Editing a nanobody against a Streptomyces FERM domain-containing protein

Target, a FERM domain-containing protein from Streptomyces: MPSKFVTPDPQEIVNALGVEPETTGETQTTVNLVDVTGEDLTFSYDAVGQSVTVRWCTPSGKVLLNMFREGAILLRVQEGDGETRLVVEFETGDTSGELRVQVFPEVSITETSLFS

Starting nanobody, numbered sequentially along the chain: EVQLLESGGGEVQPGGSLRLSCAASGFSIDAKTVSWYRQAPGKQREWVSTINVNGYLKYAESVKGRFTISRDNAKNTLYLQMSSLRAEDTAVYYCAASTKPGKFPFFIGDKGYDYWGQGTLVTVKP

Folding the sequences together gives this model.
């Protein structure tokens, strides 16, 4: 059976970030992170498409990051040690990986990938 | 030059209140993420509360509902209002500011904070 992309109840996102997720397509959900981060930053996920998108720009409109990743199996909200993150786990046939999008207190984005 | 100077610590009875201040110089208090940390004798430094540049607030679970972080931009000062104090709150309290200038999205250093005050001691009598 193909893996499902397990995503949090939208209320978990509201509780951690104070941001109401928006439906932005048939199966896509978008979290606009501008108010919590002060950055032009959006995080979108598609539970059916098993994908995430991160778009991050400077105030002048320069693209710092525009990424799309497939193979998502778990999105969770992580809080600890004064930080709040969106964490995505990925699994494809030959790779596994993790994307960490820290949104509080300041933006930090890291990604790891491992071949197997 | 960035400096942070804490004040307002002292001795208090259980259930009492104190207000800590952290006067900032060399930057505007609303232009950086600023936080309170504390270190009890023999323990690792622990996070207490943070206010980010957008004014969003978060608290450690152990102080939620009892402590309030705030800032006064006109006085360039960060505050921690502590109430319902308990013996477990006894610690040296530190303020900290992020090392990131302006809009830079990445940071390095201890939990992302390179600027720390000298600390102010809060003692809650047993």
């Amino acid at each position: 059976m193909p893996s499902k992309f397990v995503t949090p109840d939208p209320q978990e996102i509201v509780n951690a970030l104070g941001v109401e997720p928006e439906t932005t397509g048939e199966t896509q959900t978008t979290v606009n992170l501008v108010d919590v981060t002060g950055e032009d930053l959006t995080f979108s996920y598609d539970a059916v498409g098993q994908s995430v998108t991160v778009r991050w720009c400077t105030p002048s409109g320069k693209v710092l990051l525009n990424m799309f990743r497939e193979g998502a199996i778990l999105l969770r909200v992580q809080e600890g040690d004064g930080e709040t993150r969106l964490v995505v786990e990925f699994e494809t046939g030959d790779t596994s990986g993790e994307l960490r999008v820290q949104v509080f207190p300041e933006v930090s984005i890291t990604e790891t990938s491992l071949f197997s | 030059e960035v400096q942070l100077l804490e004040s307002g610590g002292g001795e208090v009875q259980p259930g009492g209140s104190l207000r800590l201040s952290c006067a900032a110089s060399g930057f505007s208090i609303d232009a950086k993420t600023v936080s309170w940390y504390r270190q009890a004798p023999g323990k690792q430094r622990e996070w207490v509360s943070t206010i980010n540049v957008n004014g969003y607030l978060k608290y450690a679970e152990s102080v939620k509902g009892r402590f309030t972080i705030s800032r006064d931009n006109a006085k360039n000062t960060l505050y921690l209002q502590m109430s319902s104090l308990r013996a477990e709150d006894t610690a040296v309290y530190y303020c900290a500011a992020s090392t990131k200038p302006g809009k830079f999205p990445f940071f390095i250093g201890d939990k992302g904070y390179d600027y720390w005050g000298q600390g102010t001691l809060v003692t809650v009598k047993p």

All structures and effects described here come from a predictive model rather than measurement, and real binding may differ.

1. What happens with phenylalanine in place of the binder's Tyr56 and tyrosine in place of Ser98? Result: The design is predicted to bind more tightly and becomes the incumbent, the base for further edits. In CDR2, the ring at 56 sheds its hydroxyl and leaves target Asp35 but stays against target Val36 and Phe104. In CDR3, position 98 trades a hydrogen bond with target Glu106 for packing. Either edit could be responsible.

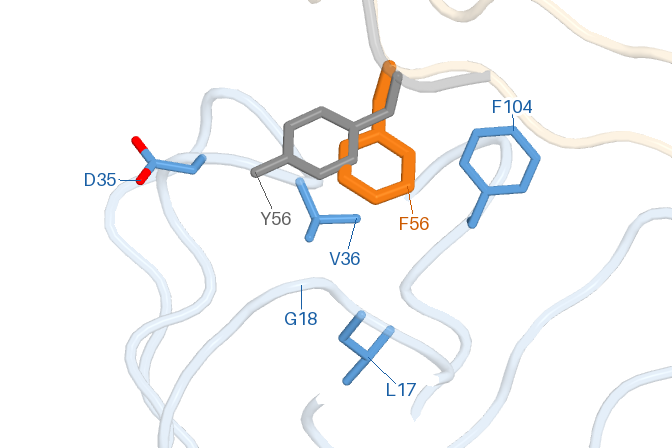
Phenylalanine (orange) in place of binder Tyr56 (gray), with target residues including Asp35, Val36 and Phe104 (blue). Here and below, any dashes link polar atoms that lie close in one sampled model; the text goes by what most predictions agree on, which may be fewer bonds.

2. How does the binder fare with valine in place of Asn52 and histidine in place of its own Pro105? Result: The predicted loss is large, and the binder cannot be placed reliably. Valine lacks the amide with which Asn52 hydrogen-bonds to the target backbone at Val36 and Pro105. That is a plausible cause, though replacing the CDR3 proline, which only grazes the target, may also matter.

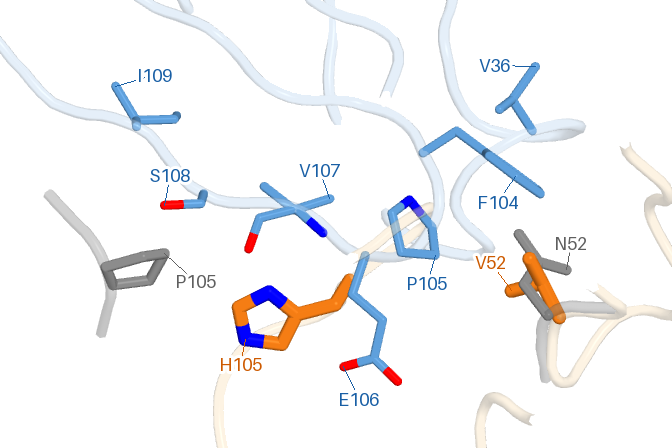
Valine in place of binder Asn52 and histidine in place of binder Pro105, overlaid on the incumbent's pose near target Val36, Phe104 and Ile109.

3. What about methionine in place of binder Lys58 and histidine in place of Tyr98? Result: This design comes out far behind in the prediction, with no dependable binding arrangement. Lys58, in CDR2, forms a salt bridge with target Glu79 and a hydrogen bond to the backbone of target Ala16. Uncharged methionine can reproduce neither, although its effect is not separated from the histidine's.

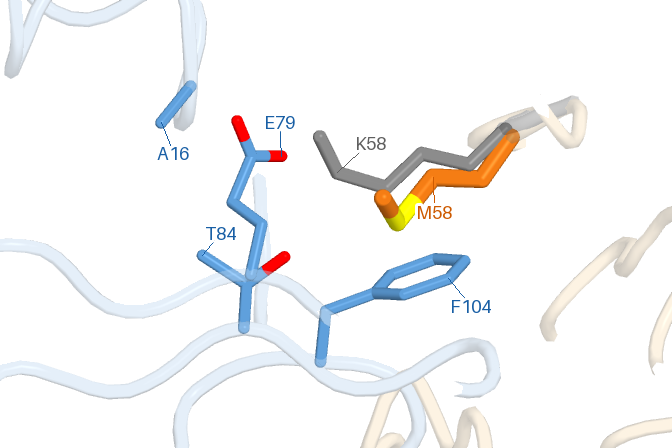
Methionine in place of binder Lys58, overlaid on the incumbent's pose beside target Ala16, Glu79 and Phe104.

4. What follows from phenylalanine in place of binder Lys58 and alanine in place of Tyr113? Result: Binding is predicted to be far weaker, and the binder's position becomes uncertain. Tyr113, in CDR3, only brushes target Pro105, so losing the lysine's charged tip seems the likelier cause.

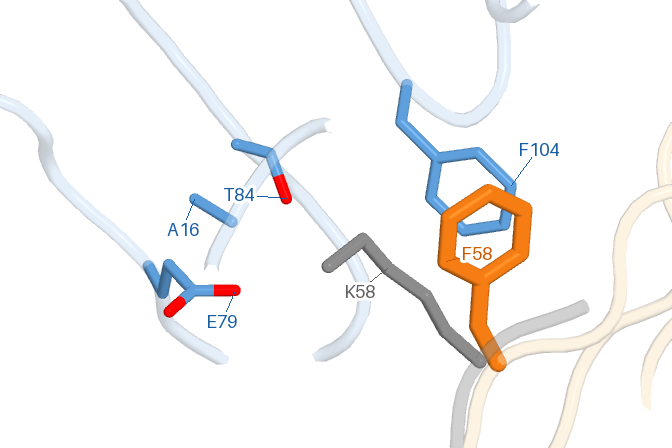
Phenylalanine in place of binder Lys58, overlaid on the incumbent's pose beside target Ala16, Glu79 and Phe104.

5. What is the effect of aspartate in place of binder Thr50 and threonine in place of Asn52? Result: The predicted effect is strongly negative, and no trustworthy complex emerges. Both original CDR2 residues rest against target Phe104. Aspartate may put a poorly tolerated charge beside that ring, while threonine may be too short to keep the asparagine's hydrogen bonds.

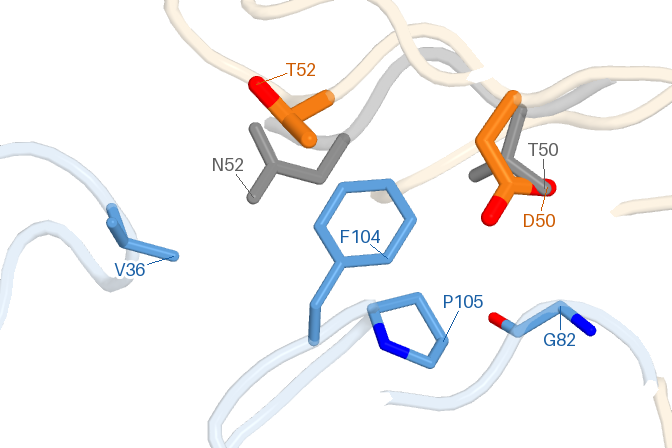
Aspartate in place of binder Thr50 and threonine in place of Asn52, overlaid on the incumbent's pose near target Val36 and Phe104.

6. What comes of histidine in place of binder Asn54 and tyrosine in place of Lys100? Result: The prediction is about level, so the incumbent stays. In CDR2, position 54 moves its hydrogen bond along the target backbone from Asp35 to Thr37, while position 100 in CDR3 still just skims target Glu106. The binder shifts, with Tyr98 gaining a hydrogen bond to target Gln102 and Asn52 losing its bond to target Val36. These changes may cancel.

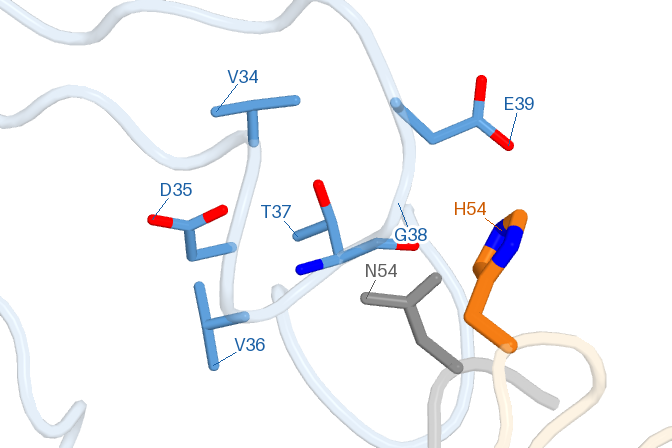
Histidine in place of binder Asn54, with target Asp35, Thr37 and Gly38.

7. What does valine in place of binder Asn54 do? Result: It brings a predicted gain and gives a new incumbent. Valine gives up the hydrogen bond to the backbone of target Asp35 and nestles against target Val36 and Thr37. This nonpolar contact apparently outweighs both that bond and the contacts that binder Thr33 and Asn52 lose with target Pro105.

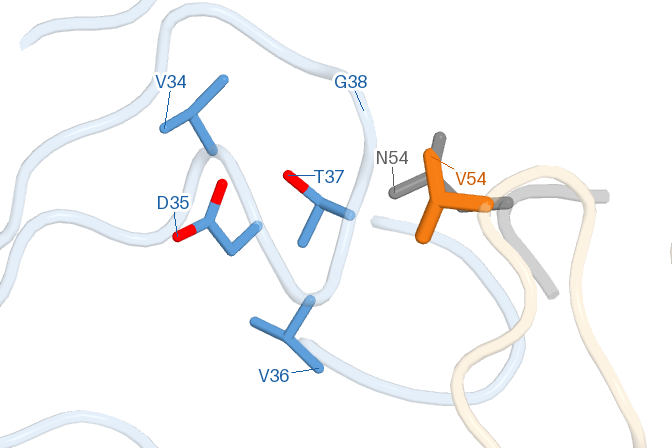
Valine in place of binder Asn54, with target Asp35, Val36 and Thr37.

8. What if the binder has phenylalanine in place of both Asn52 and Lys58? Result: It is predicted to bind far more weakly, with no reliable placement. Although both positions border target Phe104, the new rings cannot supply the hydrogen bonds to target Val36 and Ala16 or the salt bridge to Glu79. They may also crowd the site.

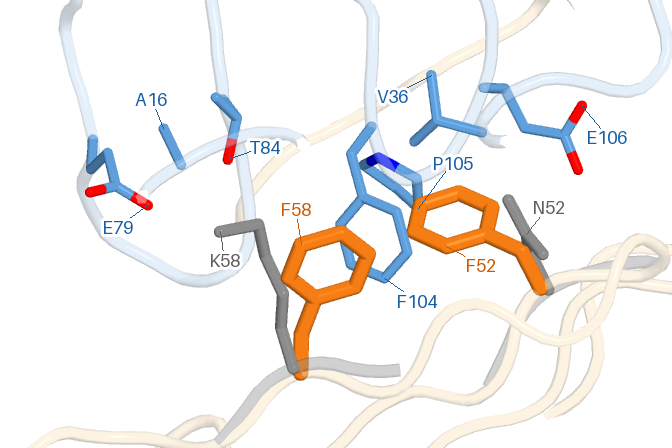
Phenylalanine in place of binder Asn52 and Lys58, overlaid on the incumbent's pose near target Ala16, Val36, Glu79 and Phe104.

9. How does arginine in place of binder Lys100 compare? Result: Predicted binding is essentially unchanged, and the edit is not kept. Both side chains are positive, and neither holds a lasting contact with the target.

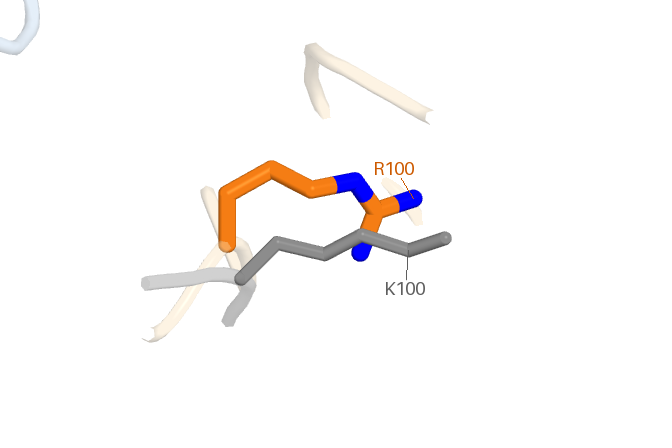
Arginine in place of binder Lys100, with no target residue near enough to draw.

10. What happens with threonine in place of binder Phe56 and valine in place of binder Pro105? Result: A large predicted loss follows. Threonine still meets target Phe104 and adds a hydrogen bond to the backbone of Val36, but the ring's packing against target Leu17 and Val36 disappears. Binder Val54 also loses target Val36. Position 105 remains peripheral, so reduced hydrophobic contact is a likely cause, though removing proline could also loosen CDR3.

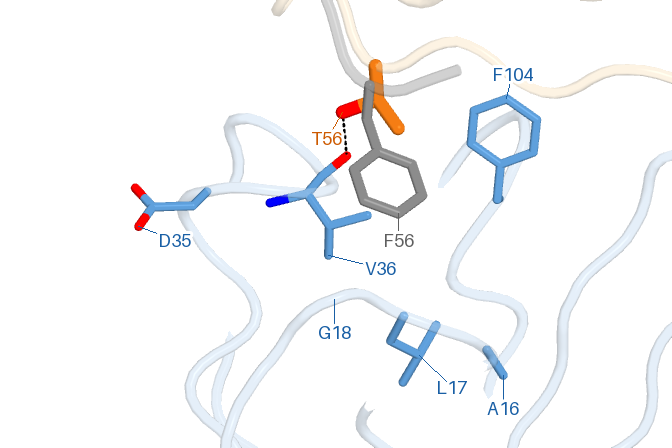
Threonine in place of binder Phe56, with target Leu17, Val36 and Phe104.

11. What about proline in place of binder Thr33 and isoleucine in place of Phe107? Result: The design comes out ahead in the prediction and takes over as incumbent. In CDR1, proline replaces a hydrogen bond to target Glu106 with packing against target Pro105 and Glu106. In CDR3, Ile107 lightly reaches target Ser108, Ile109 and Thr110, whereas phenylalanine had no stable contact. Binder Tyr98 also gains a hydrogen bond to target Gln102. Neither edit can be credited alone.

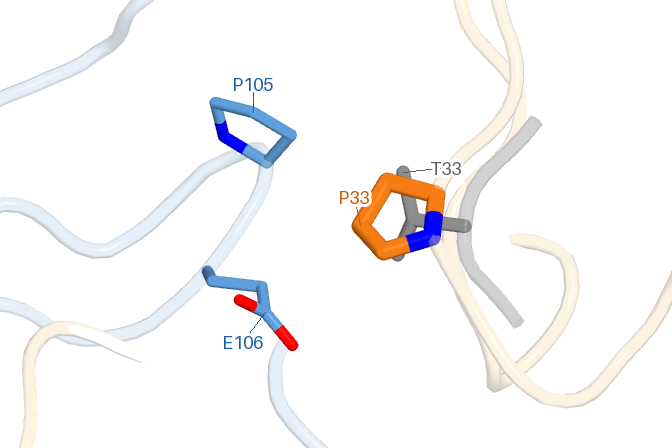
Proline in place of binder Thr33, with target Pro105 and Glu106.

12. What does valine in place of binder Ile108 do? Result: The predicted effect is neutral, and the incumbent stands. This CDR3 position makes no consistent target contact with either side chain, which probably explains why trimming it matters little.

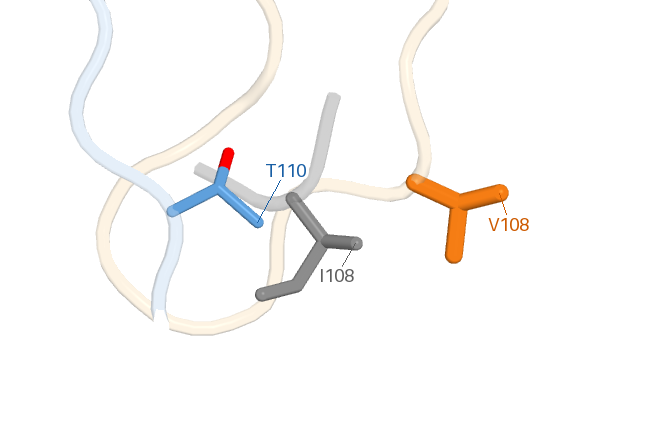
Valine in place of binder Ile108, with target Thr110.

13. How does the binder fare with tryptophan in place of Val53 and leucine in place of Tyr113? Result: It falls behind in the prediction. Where Val53 in CDR2 only grazed target Thr37, tryptophan hydrogen-bonds to that residue's backbone and lies against Gly38. However, position 113 loses its faint contact with target Pro105, and binder Tyr98 loses its bond to target Gln102. The contacts do not clearly explain the net loss.

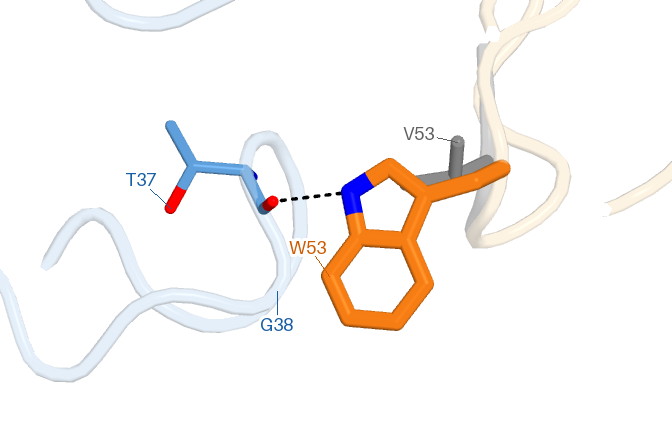
Tryptophan in place of binder Val53, with target Thr37 and Gly38.

14. What follows from glycine in place of binder Val54 and glutamine in place of Lys100? Result: This design is predicted to bind more weakly. Glycine has no side chain to set against target Val36 and Thr37, and new contact between binder Asn52 and target Pro105 evidently does not compensate. Position 100 still only brushes target Glu106 and has tolerated other edits, so glycine is the likelier cause.

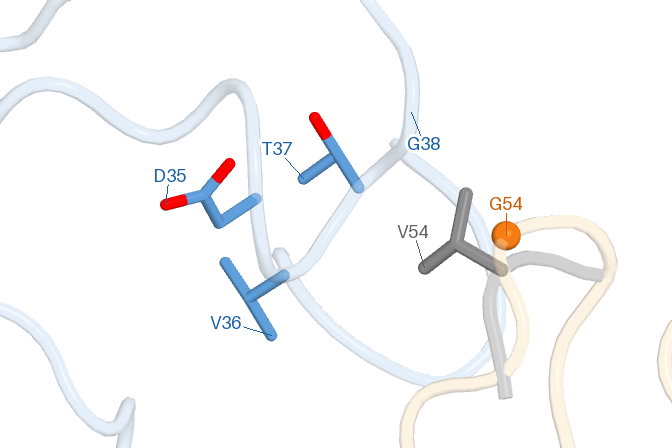
Glycine in place of binder Val54, with target Val36 and Thr37.

15. What is the effect of arginine in place of binder Tyr98? Result: The two designs are about even in the prediction, and tyrosine stays. Arginine only skims target Glu106, giving up the hydrogen bond to target Gln102 and the packing against Pro105 and Glu106. Attraction to the nearby acidic residues might offset this, but the contacts alone do not explain the tie.

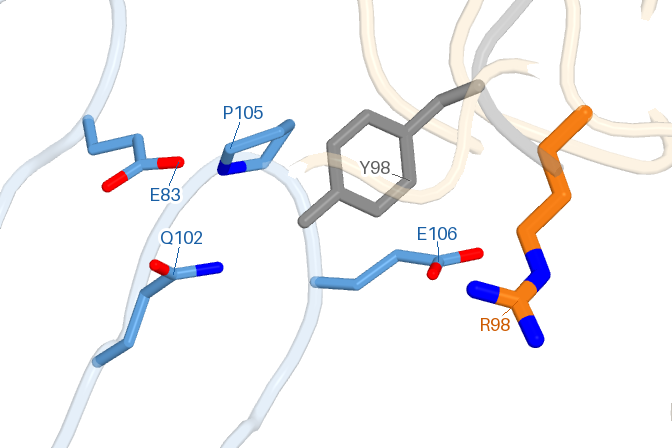
Arginine in place of binder Tyr98, with target Glu83, Gln102, Pro105 and Glu106.

16. How does asparagine in place of binder Thr50 compare? Result: The predicted effect is negative. Asparagine keeps contact with target Phe104 and adds a hydrogen bond to the backbone of target Gly82, while binder Asn52 gains contact with target Pro105. These additions leave the loss unexplained; perhaps the more polar amide suits the neighboring ring less well.

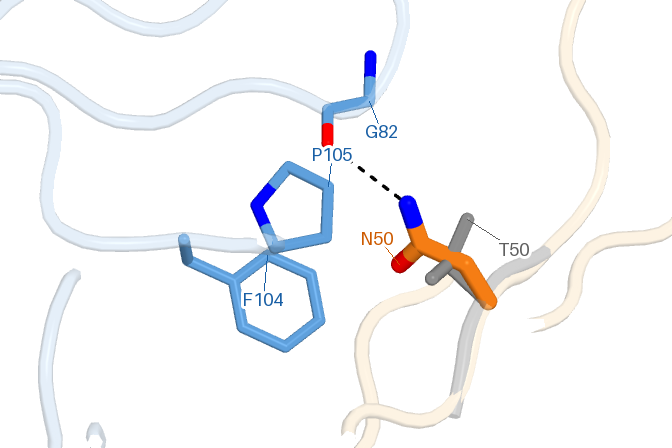
Asparagine in place of binder Thr50, with target Gly82, Phe104 and Pro105.

Design 11 is the best overall and is predicted to bind far more tightly than the starting nanobody. It carries Pro33, Val54, Phe56, Tyr98 and Ile107: EVQLLESGGGEVQPGGSLRLSCAASGFSIDAKPVSWYRQAPGKQREWVSTINVVGFLKYAESVKGRFTISRDNAKNTLYLQMSSLRAEDTAVYYCAAYTKPGKFPFIIGDKGYDYWGQGTLVTVKP

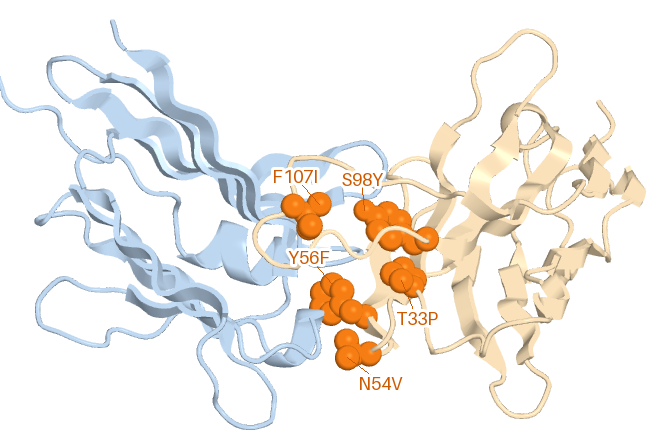
The final complex, with the target pale blue, the binder pale orange and the side chains that differ from the start as orange spheres.

The predictions favor a binder whose CDR2 gathers around target Phe104 and Val36. Binder Asn52 offers an amide to the target backbone, and Lys58 a positive tip to target Glu79 and Ala16. Every design replacing either suffers a large predicted loss, though always with a second edit present. Around them, the favored binder side chains are a compact threonine at 50, a small hydrophobic valine at 54 and an aromatic ring at 56.

Binder Pro33 and Tyr98 cover target Pro105 and Glu106, with arginine also tolerated at 98. Framework Trp47 rests against target Asp81 and Gly82, binder Lys103 pairs with target Glu39, and binder Phe104 meets target Leu64, though no edit tests these positions. Conservative edits at binder positions 100 and 108 make little predicted difference. The predictions favor keeping the polar anchors, and they disfavor stripping the hydrophobic side chains from 54 and 56 or counting on an extra hydrogen bond alone to improve a design.